The surface this nanobody covered was made of two helices and a neighbouring stretch of strand and loop, with hydrophobic side chains scattered among charged ones. It belongs to a DksA/TraR C4-type zinc finger domain protein from the Patescibacteria group. Nothing was tested at the bench, so all structures and binding effects below are model predictions.

Target: MNDYTKYKKALDTEFENLGKELSKLGIQNIEDPSSWDVKNPEMDIMGADENEVADRSEEIQIDSIILNELTVRYNNVVRALRKLKDGTYGMCEIDGKPIEEDRLQANPSARTCMEHVEQEQV

Starting nanobody: QVQLQESGGGLVQAGGSLRLSCAASGNDSIFWPMGWYRQAPGKEREFVASITYFGNTNYADSVKGRFTISRDNAKNTVYLQMNSLKPEDTAVYYCAVDDLLSGDEGGYARYWGQGTQVTVSS

Co-folded model of the target and the binder:
């Protein structure tokens, strides 16, 4: 099983979708592209009263949680695309054996086989 | 391999404007961040502006409000509109692209153009 190119279109699509969502919530770090920072809130609170400041602070906390989850997914997609480019795609990172085809079909950015899913690093 | 070609440099009087262009070629597709850096004689190369494929921008403090970065993804071209130019802006301006698939885990490989001279006379 050595033709994984069928997953590239799905991974490219996921890359674009995740990048668009991440760009709404944060700014990609120029010196570390795996890192995204929540957008600066101070410009949105100019002239705001105390209740609006509290509401925006809670909104930023929620956005940070969402940003963190999306960042993990984005980085897995980039990693998978990198593996496609260098010819290492489709192998479990734990034991080096091929990842199950139905797992890759469901999640093209999977890093491990089902046996080792609990050892997947984030 | 990514190839970058800058254009649009030249001599301009202080207060004037220039528009730099940088076309990227050499890969099947280039979805990566692009940016501008500059180097004055005897100084280190410094960041000017960057833009992600998704339109997210970042600027050095010294150029905010005067310079605008944009990109045309269909042409793989990034632009730098430079207004209100000052003698301090005199430098060789380099285009850069960050290939997220060619770097180490979580990183990138940066490719540089040949540079274009911008000279601002007082």
């Amino acid at each position: 099983m050595n033709d994984y190119t069928k997953y590239k279109k799905a991974l490219d699509t996921e890359f674009e979708n995740l990048g668009k969502e991440l760009s709404k919530l944060g700014i990609q770090n120029i010196e570390d592209p795996s890192s995204w920072d929540v957008k600066n809130p101070e410009m949105d609170i100019m002239g705001a009263d105390e209740n609006e400041v509290a509401d925006r602070s809670e909104e930023i906390q929620i956005d940070s949680i969402i940003l963190n989850e999306l960042t993990v997914r984005y980085n897995n997609v980039v990693r998978a695309l990198r593996k496609l480019k260098d010819g290492t795609y489709g192998m479990c990172e734990i034991d080096g054996k091929p990842i199950e085809e139905d797992r890759l079909q469901a999640n093209p950015s999977a890093r491990t086989c089902m046996e080792h899913v609990e050892q997947e690093q984030v | 391999q990514v190839q970058l070609q800058e254009s649009g440099g030249g001599l301009v009087q202080a207060g004037g404007s220039l528009r730099l262009s940088c076309a990227a070629s050499g890969n099947d597709s280039i979805f990566w961040p692009m940016g501008w850096y500059r180097q004055a004689p005897g100084k280190e190369r410094e960041f000017v502006a960057s833009i992600t494929y998704f339109g997210n921008t970042n600027y050095a403090d010294s150029v905010k409000g005067r310079f605008t970065i944009s990109r045309d993804n269909a042409k793989n071209t990034v632009y730098l509109q430079m207004n209100s130019l000052k003698p301090e802006d005199t430098a060789v301006y380099y285009c850069a692209v960050d290939d997220l698939l060619s770097g180490d885990e979580g990183g990138y490989a940066r490719y540089w153009g040949q540079g274009t001279q911008v000279t601002v006379s007082s």

Numbering runs sequentially along each chain rather than following an antibody scheme, and every mutation is in the binder. At the start, the binder's CDR1 and CDR2 met the helix around target Phe15, while CDR3 reached target Arg82 and Lys85 and the loop around target Pro33.

Step 1 introduced p.Trp32Tyr in CDR1 and p.Asn56Glu in CDR2. Trp32 had no steady contact, and Asn56 rested on target Ile27. Predicted binding was enhanced, and the pair entered the baseline. Tyr32 packed on target Gln28, Ile30 and Pro33 and hydrogen-bonded to the backbone of target Asn29, while Glu56 formed a salt bridge with target Lys39. Binder residues 28 to 30 also picked up contacts with the helices. Either mutation could explain the gain.

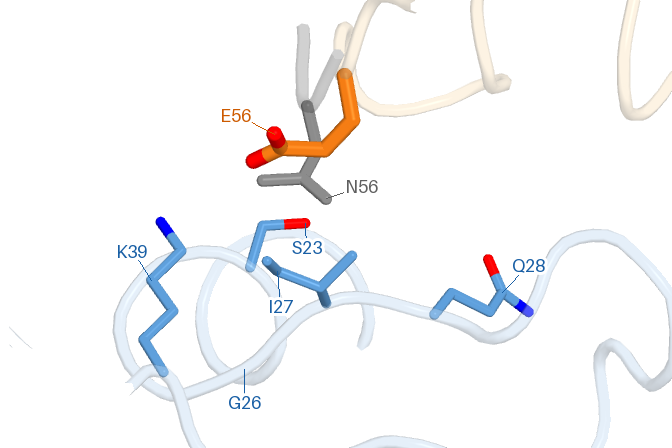
Close-up of p.Asn56Glu near target Ile27 and Lys39, with the old side chain gray, the new one orange and target residues blue. Here and below, any dashes link polar atoms that lie close in one sampled model; the discussion ignores those that don't recur across predictions.

Step 2 combined p.Glu56Arg with p.Asp98His in CDR3. Glu56 had paired with target Lys39, and Asp98 had no steady partner. The complex was predicted to be far less stable, and the baseline stayed. No reliable pose emerged. Putting a positive charge beside a lysine is a plausible cause, though it was not tested alone.

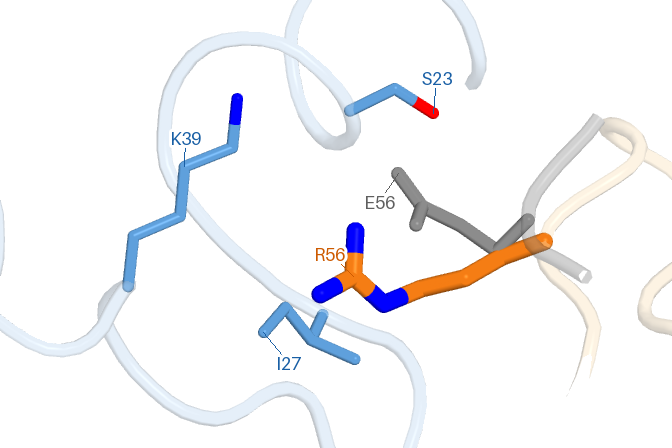
p.Glu56Arg with target Ser23, Ile27 and Lys39.

Step 3 was p.Pro33Ile, at a CDR1 residue that lay against target Ile30. The binder showed a predicted gain in affinity, and this became the baseline. Ile33 kept the same partner, and binder Tyr32 gained a hydrogen bond to that partner's backbone. Isoleucine may cover the hydrophobic side chain better, or removing proline may have let the loop settle.

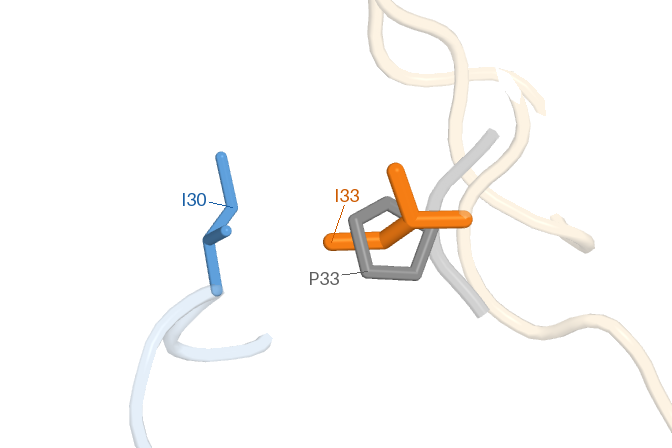
p.Pro33Ile beside target Ile30.

Step 4 brought p.Ile33Phe together with p.Asp98His, p.Glu105Ser and p.Ala109Thr in CDR3. Ile33 had packed on target Ile30, Glu105 had grazed target Arg82, and the other two had no steady contacts. The set was expected to improve binding, and all four were carried forward. Phe33 stayed on target Ile30, His98 brushed it, Ser105 grazed target Arg82, and Thr109 remained out of steady contact. Binder Tyr108 gained a hydrogen bond to target Glu31, while binder Ser102 lost one to target Lys85. No single mutation can take the credit, but the acceptance of His98 here points to Arg56 as the likelier problem in step 2.

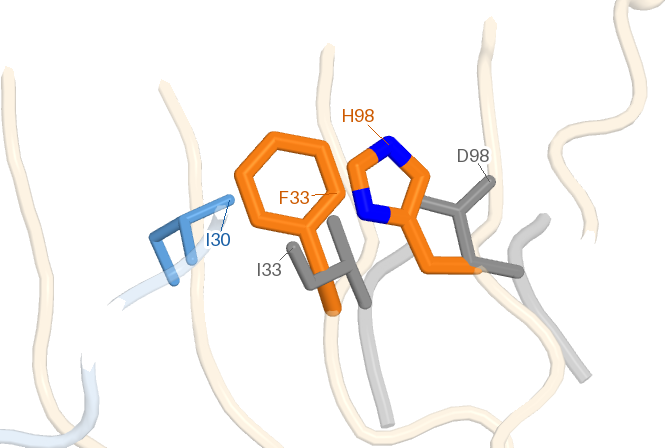
p.Ile33Phe and p.Asp98His around target Ile30.

Step 5 applied p.Phe33Pro, p.His98Asp, p.Gly103Ser and p.Ser105Glu. Phe33 and, lightly, His98 had touched target Ile30, while Gly103 and Ser105 had skimmed target Arg82. The predicted hold on the target loosened sharply, and the set was dropped. The complex could not be modelled with confidence. Three mutations restored residues from earlier designs that did dock, which casts some suspicion on Ser103, since glycine permits loop shapes that serine disfavors.

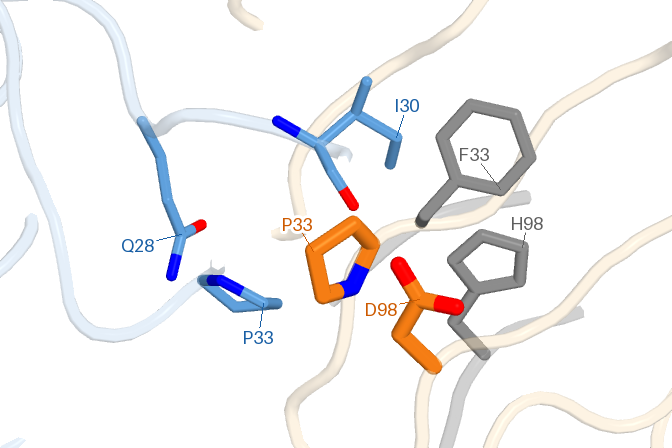
p.Phe33Pro and p.His98Asp with target Gln28, Ile30 and Pro33.

Step 6 examined p.Asp28Thr, p.Leu100Val, p.Leu101Thr and p.Tyr108Ala. Asp28 in CDR1 had formed a salt bridge with target Lys8. In CDR3, Leu100 had covered target Phe15, Pro33 and Val78, with its backbone bonded to target Arg82. Leu101 had lain on target Leu81 and Arg82, and Tyr108 on target Glu31 and Pro33. Predicted binding was greatly diminished, so the baseline stood. Val100 reached only target Val78, Thr101 only Arg82 and Ala108 only Pro33, while Thr28 shifted to target Lys85. The smaller side chains probably left too much hydrophobic surface uncovered, and the salt bridge was gone too.

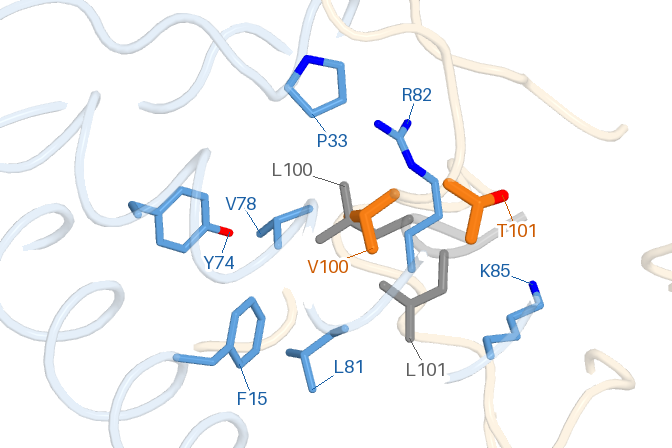
p.Leu100Val and p.Leu101Thr among target Phe15, Val78, Leu81 and Arg82.

Step 7 tried p.Phe54Leu, p.Leu100Tyr, p.Gly107Tyr and p.Tyr108Ile. Phe54 in CDR2 had packed on target Phe15, Glu16, Gly19, Lys20 and Tyr74, and Gly107 had bonded through its backbone to target Arg82. Leu100 and Tyr108 had the contacts described in step 6. The modelled complex was much less stable, and nothing was kept. With no trustworthy pose, crowding by the new tyrosines and the loss of the old aromatic rings remain only guesses.

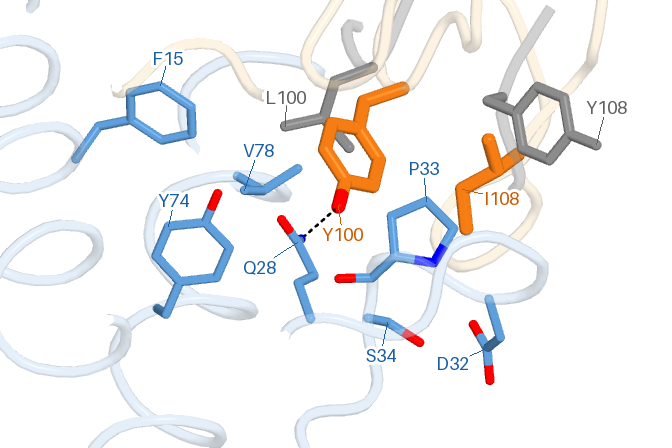
p.Leu100Tyr and p.Tyr108Ile near target Phe15, Pro33 and Val78.

Step 8 made p.Asp28Trp, p.Tyr53Asp, p.His98Phe and p.Leu101Val. Tyr53 in CDR2 had packed on target Phe15 and Glu16 and hydrogen-bonded to the latter. Asp28 had engaged target Lys8, His98 had brushed target Ile30, and Leu101 had covered target Leu81 and Arg82. The binder showed a large predicted loss in affinity, leaving the baseline in place. It found no dependable pose. Asp53 would put a negative charge near target Glu16, which is one of several possible causes.

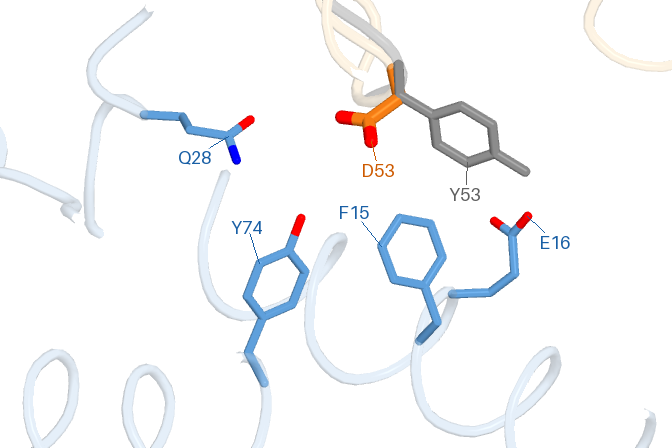
p.Tyr53Asp, laid onto the earlier design's pose, near target Phe15 and Glu16.

Step 9 paired p.Tyr53Leu with p.Arg110Gly in CDR3. Tyr53 had sat on target Phe15 and Glu16, and Arg110 had only grazed target Glu31. The pair was expected to weaken binding severely and was set aside. Leu53 retained target Phe15 but, lacking a hydroxyl, could not bond to Glu16, and Gly110 made no steady contact. Binder Tyr32 also lost its packing on target Ile30, and binder Tyr108 its bond to target Glu31, so the damage may have come from both sites.

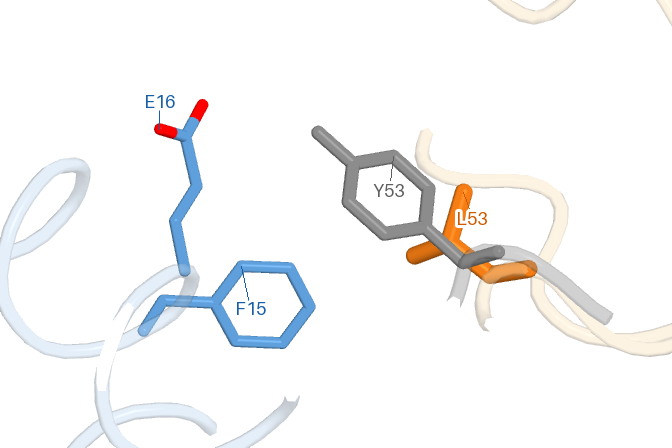
p.Tyr53Leu beside target Phe15 and Glu16.

Step 10 was p.Tyr32Lys alone. Tyr32 had packed on target Ile30 and Pro33 and bonded to the backbone of that Ile30. The predicted hold loosened greatly, and tyrosine stayed. Lys32 touched target Gln28 and Pro33 and hydrogen-bonded to Gln28, but it left target Ile30. Binder Phe54, Leu100 and Tyr108 also lost contacts. This suggests that the ring helped seat the whole interface in a way a flexible, charged chain could not.

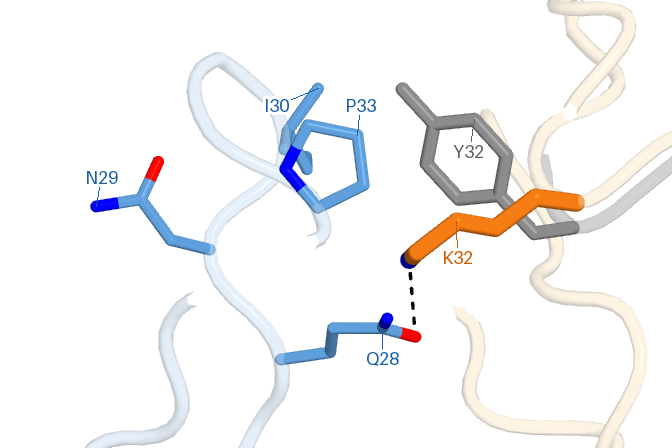
p.Tyr32Lys with target Gln28, Asn29, Ile30 and Pro33.

Step 11 examined p.Phe54Pro, at the residue spanning target Phe15, Glu16, Gly19, Lys20 and Tyr74. Predicted binding was diminished, and the baseline was retained. Pro54 made only glancing contact with target Gly19 and Ser23. A glycine leaves an open spot on a helix, and a large flat ring probably fills it much better than proline does.

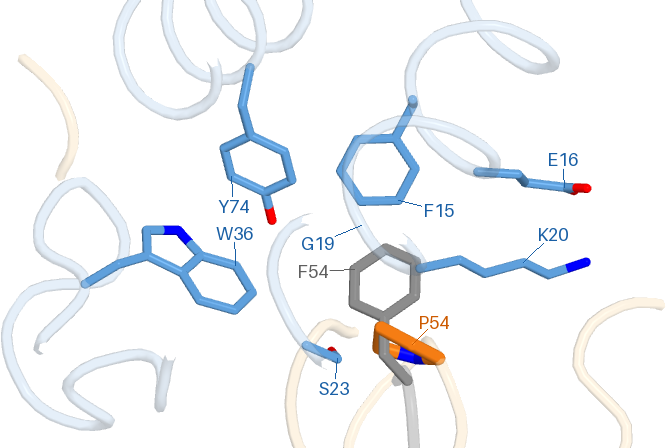
p.Phe54Pro facing target Phe15, Gly19, Lys20 and Tyr74.

Step 12 joined p.Leu101Pro and p.Arg110Asp. Leu101 had packed on target Leu81 and Arg82, and Arg110 had lain just within reach of target Glu31. The complex was predicted to be far less stable, and neither mutation was kept. Its pose was too uncertain to read. Proline could have distorted CDR3, and aspartate could have been repelled by target Glu31.

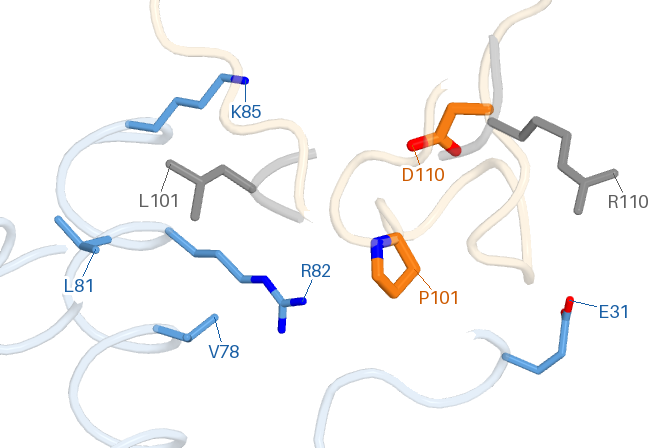
p.Leu101Pro and p.Arg110Asp, laid onto the earlier design's pose, with target Glu31, Leu81 and Arg82.

Step 13 was p.Tyr108Arg. Tyr108 had packed on target Glu31 and Pro33 and hydrogen-bonded to Glu31. The binder showed a predicted loss in affinity relative to the baseline, which stayed. Arg108 merely brushed target Glu31, Asp32 and Pro33, forming no salt bridge despite the nearby acids. Binder Gly107 also lost its bond to target Arg82. Ring packing seems to have mattered more here than complementary charge.

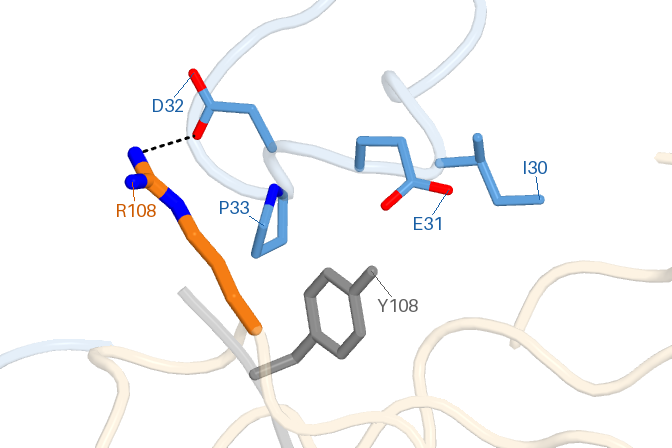
p.Tyr108Arg near target Glu31, Asp32 and Pro33.

Step 14 combined p.Phe33Tyr, p.Tyr53Ala, p.Leu100Pro and p.Arg110Pro. Phe33 had touched target Ile30, Tyr53 target Phe15 and Glu16, Leu100 the patch around target Val78, and Arg110, faintly, target Glu31. The set was expected to weaken binding drastically and was discarded. No convincing pose resulted. Two prolines in CDR3 and the loss of the Tyr53 ring are both reasonable suspects.

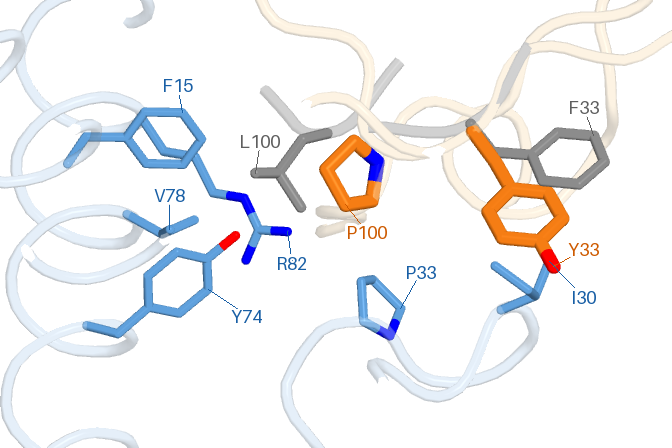
p.Leu100Pro and p.Phe33Tyr, laid onto the earlier design's pose, with target Phe15, Ile30, Pro33 and Val78.

Step 15 was p.Phe33Trp, at the ring resting on target Ile30. The predicted hold was essentially unchanged, so the baseline kept phenylalanine. Trp33 packed on the same residue and found no new partner. The site apparently had room for a larger ring but offered it nothing more.

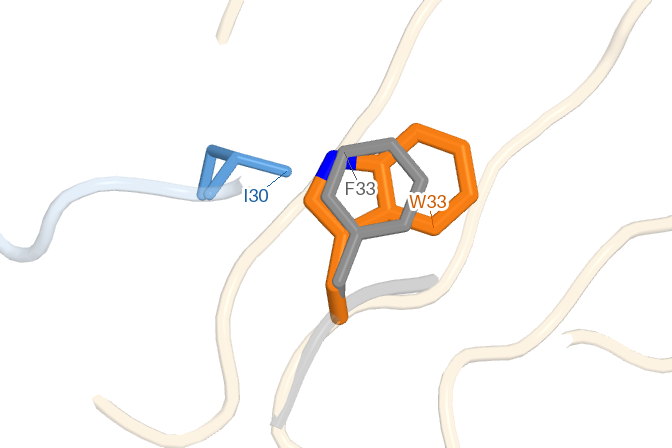
p.Phe33Trp against target Ile30.

Step 16 examined p.Asn27Gly, p.Phe33Tyr, p.Leu101Ser and p.Gly107Asn. Asn27 in CDR1 had grazed target Lys85, Phe33 had covered target Ile30, Leu101 had packed on target Leu81 and Arg82, and the Gly107 backbone had bonded to Arg82. Predicted binding was diminished, and the baseline stood. Gly27 had no steady contact, Tyr33 stayed on target Ile30, and Ser101 and Asn107 made backbone bonds to target Arg82. The packing at position 101 vanished, however, and binder Leu100 lost target Phe15 and its own bond to Arg82. New polar contacts elsewhere apparently did not make up for this.

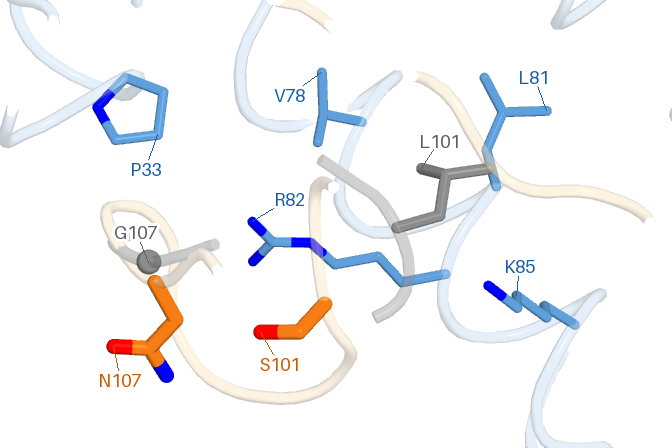
p.Leu101Ser and p.Gly107Asn with target Pro33, Val78, Leu81 and Arg82.

The best design overall was the baseline from step 4, carrying p.Trp32Tyr, p.Pro33Phe, p.Asn56Glu, p.Asp98His, p.Glu105Ser and p.Ala109Thr. It was predicted to bind far better than the starting nanobody, with a confidently modelled interface.

Final nanobody: QVQLQESGGGLVQAGGSLRLSCAASGNDSIFYFMGWYRQAPGKEREFVASITYFGETNYADSVKGRFTISRDNAKNTVYLQMNSLKPEDTAVYYCAVHDLLSGDSGGYTRYWGQGTQVTVSS

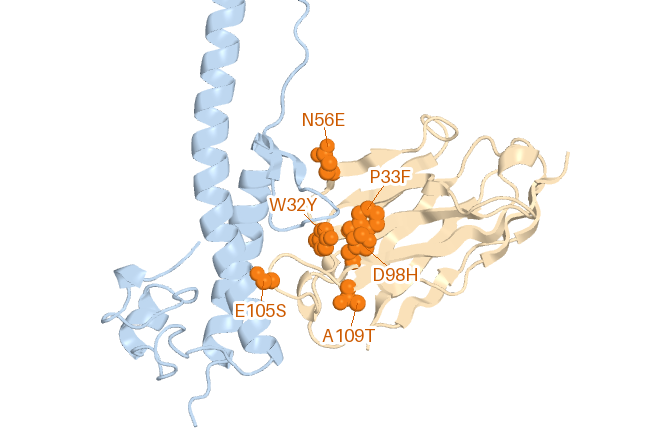
The whole final complex, with the target pale blue, the binder pale orange and side chains that differ from the start shown as orange spheres.

For this target, the predictions favor aromatic rings at binder positions 32, 54 and 108, the best-supported preferences because each was tested by a single mutation. Tyr32 and Tyr108 combined packing with hydrogen bonding along the target loop from Ile30 to Pro33, and Phe54 covered the helix around target Gly19. Binder position 33 favored a sizeable hydrophobic side chain against target Ile30, with no benefit in going beyond phenylalanine.

Evidence from combined mutations also favors keeping binder Tyr53 on target Phe15 and Glu16, and binder Leu100 and Leu101 on the patch formed by target Phe15, Val78 and Leu81. Around that core, binder Asp28 and Asp99 paired with target Lys8 and Lys85, and the CDR3 backbone at positions 100, 104 and 107 bonded to target Arg82. Binder Glu56 is less certain, since its salt bridge was not among the final design's steady contacts.

The predictions argue against replacing binder Tyr32 or Tyr108 with a basic side chain, or Phe54 with proline. More tentatively, they disfavor shrinking the two leucines, putting proline into CDR3, and placing like charges next to target Glu16, Glu31 or Lys39.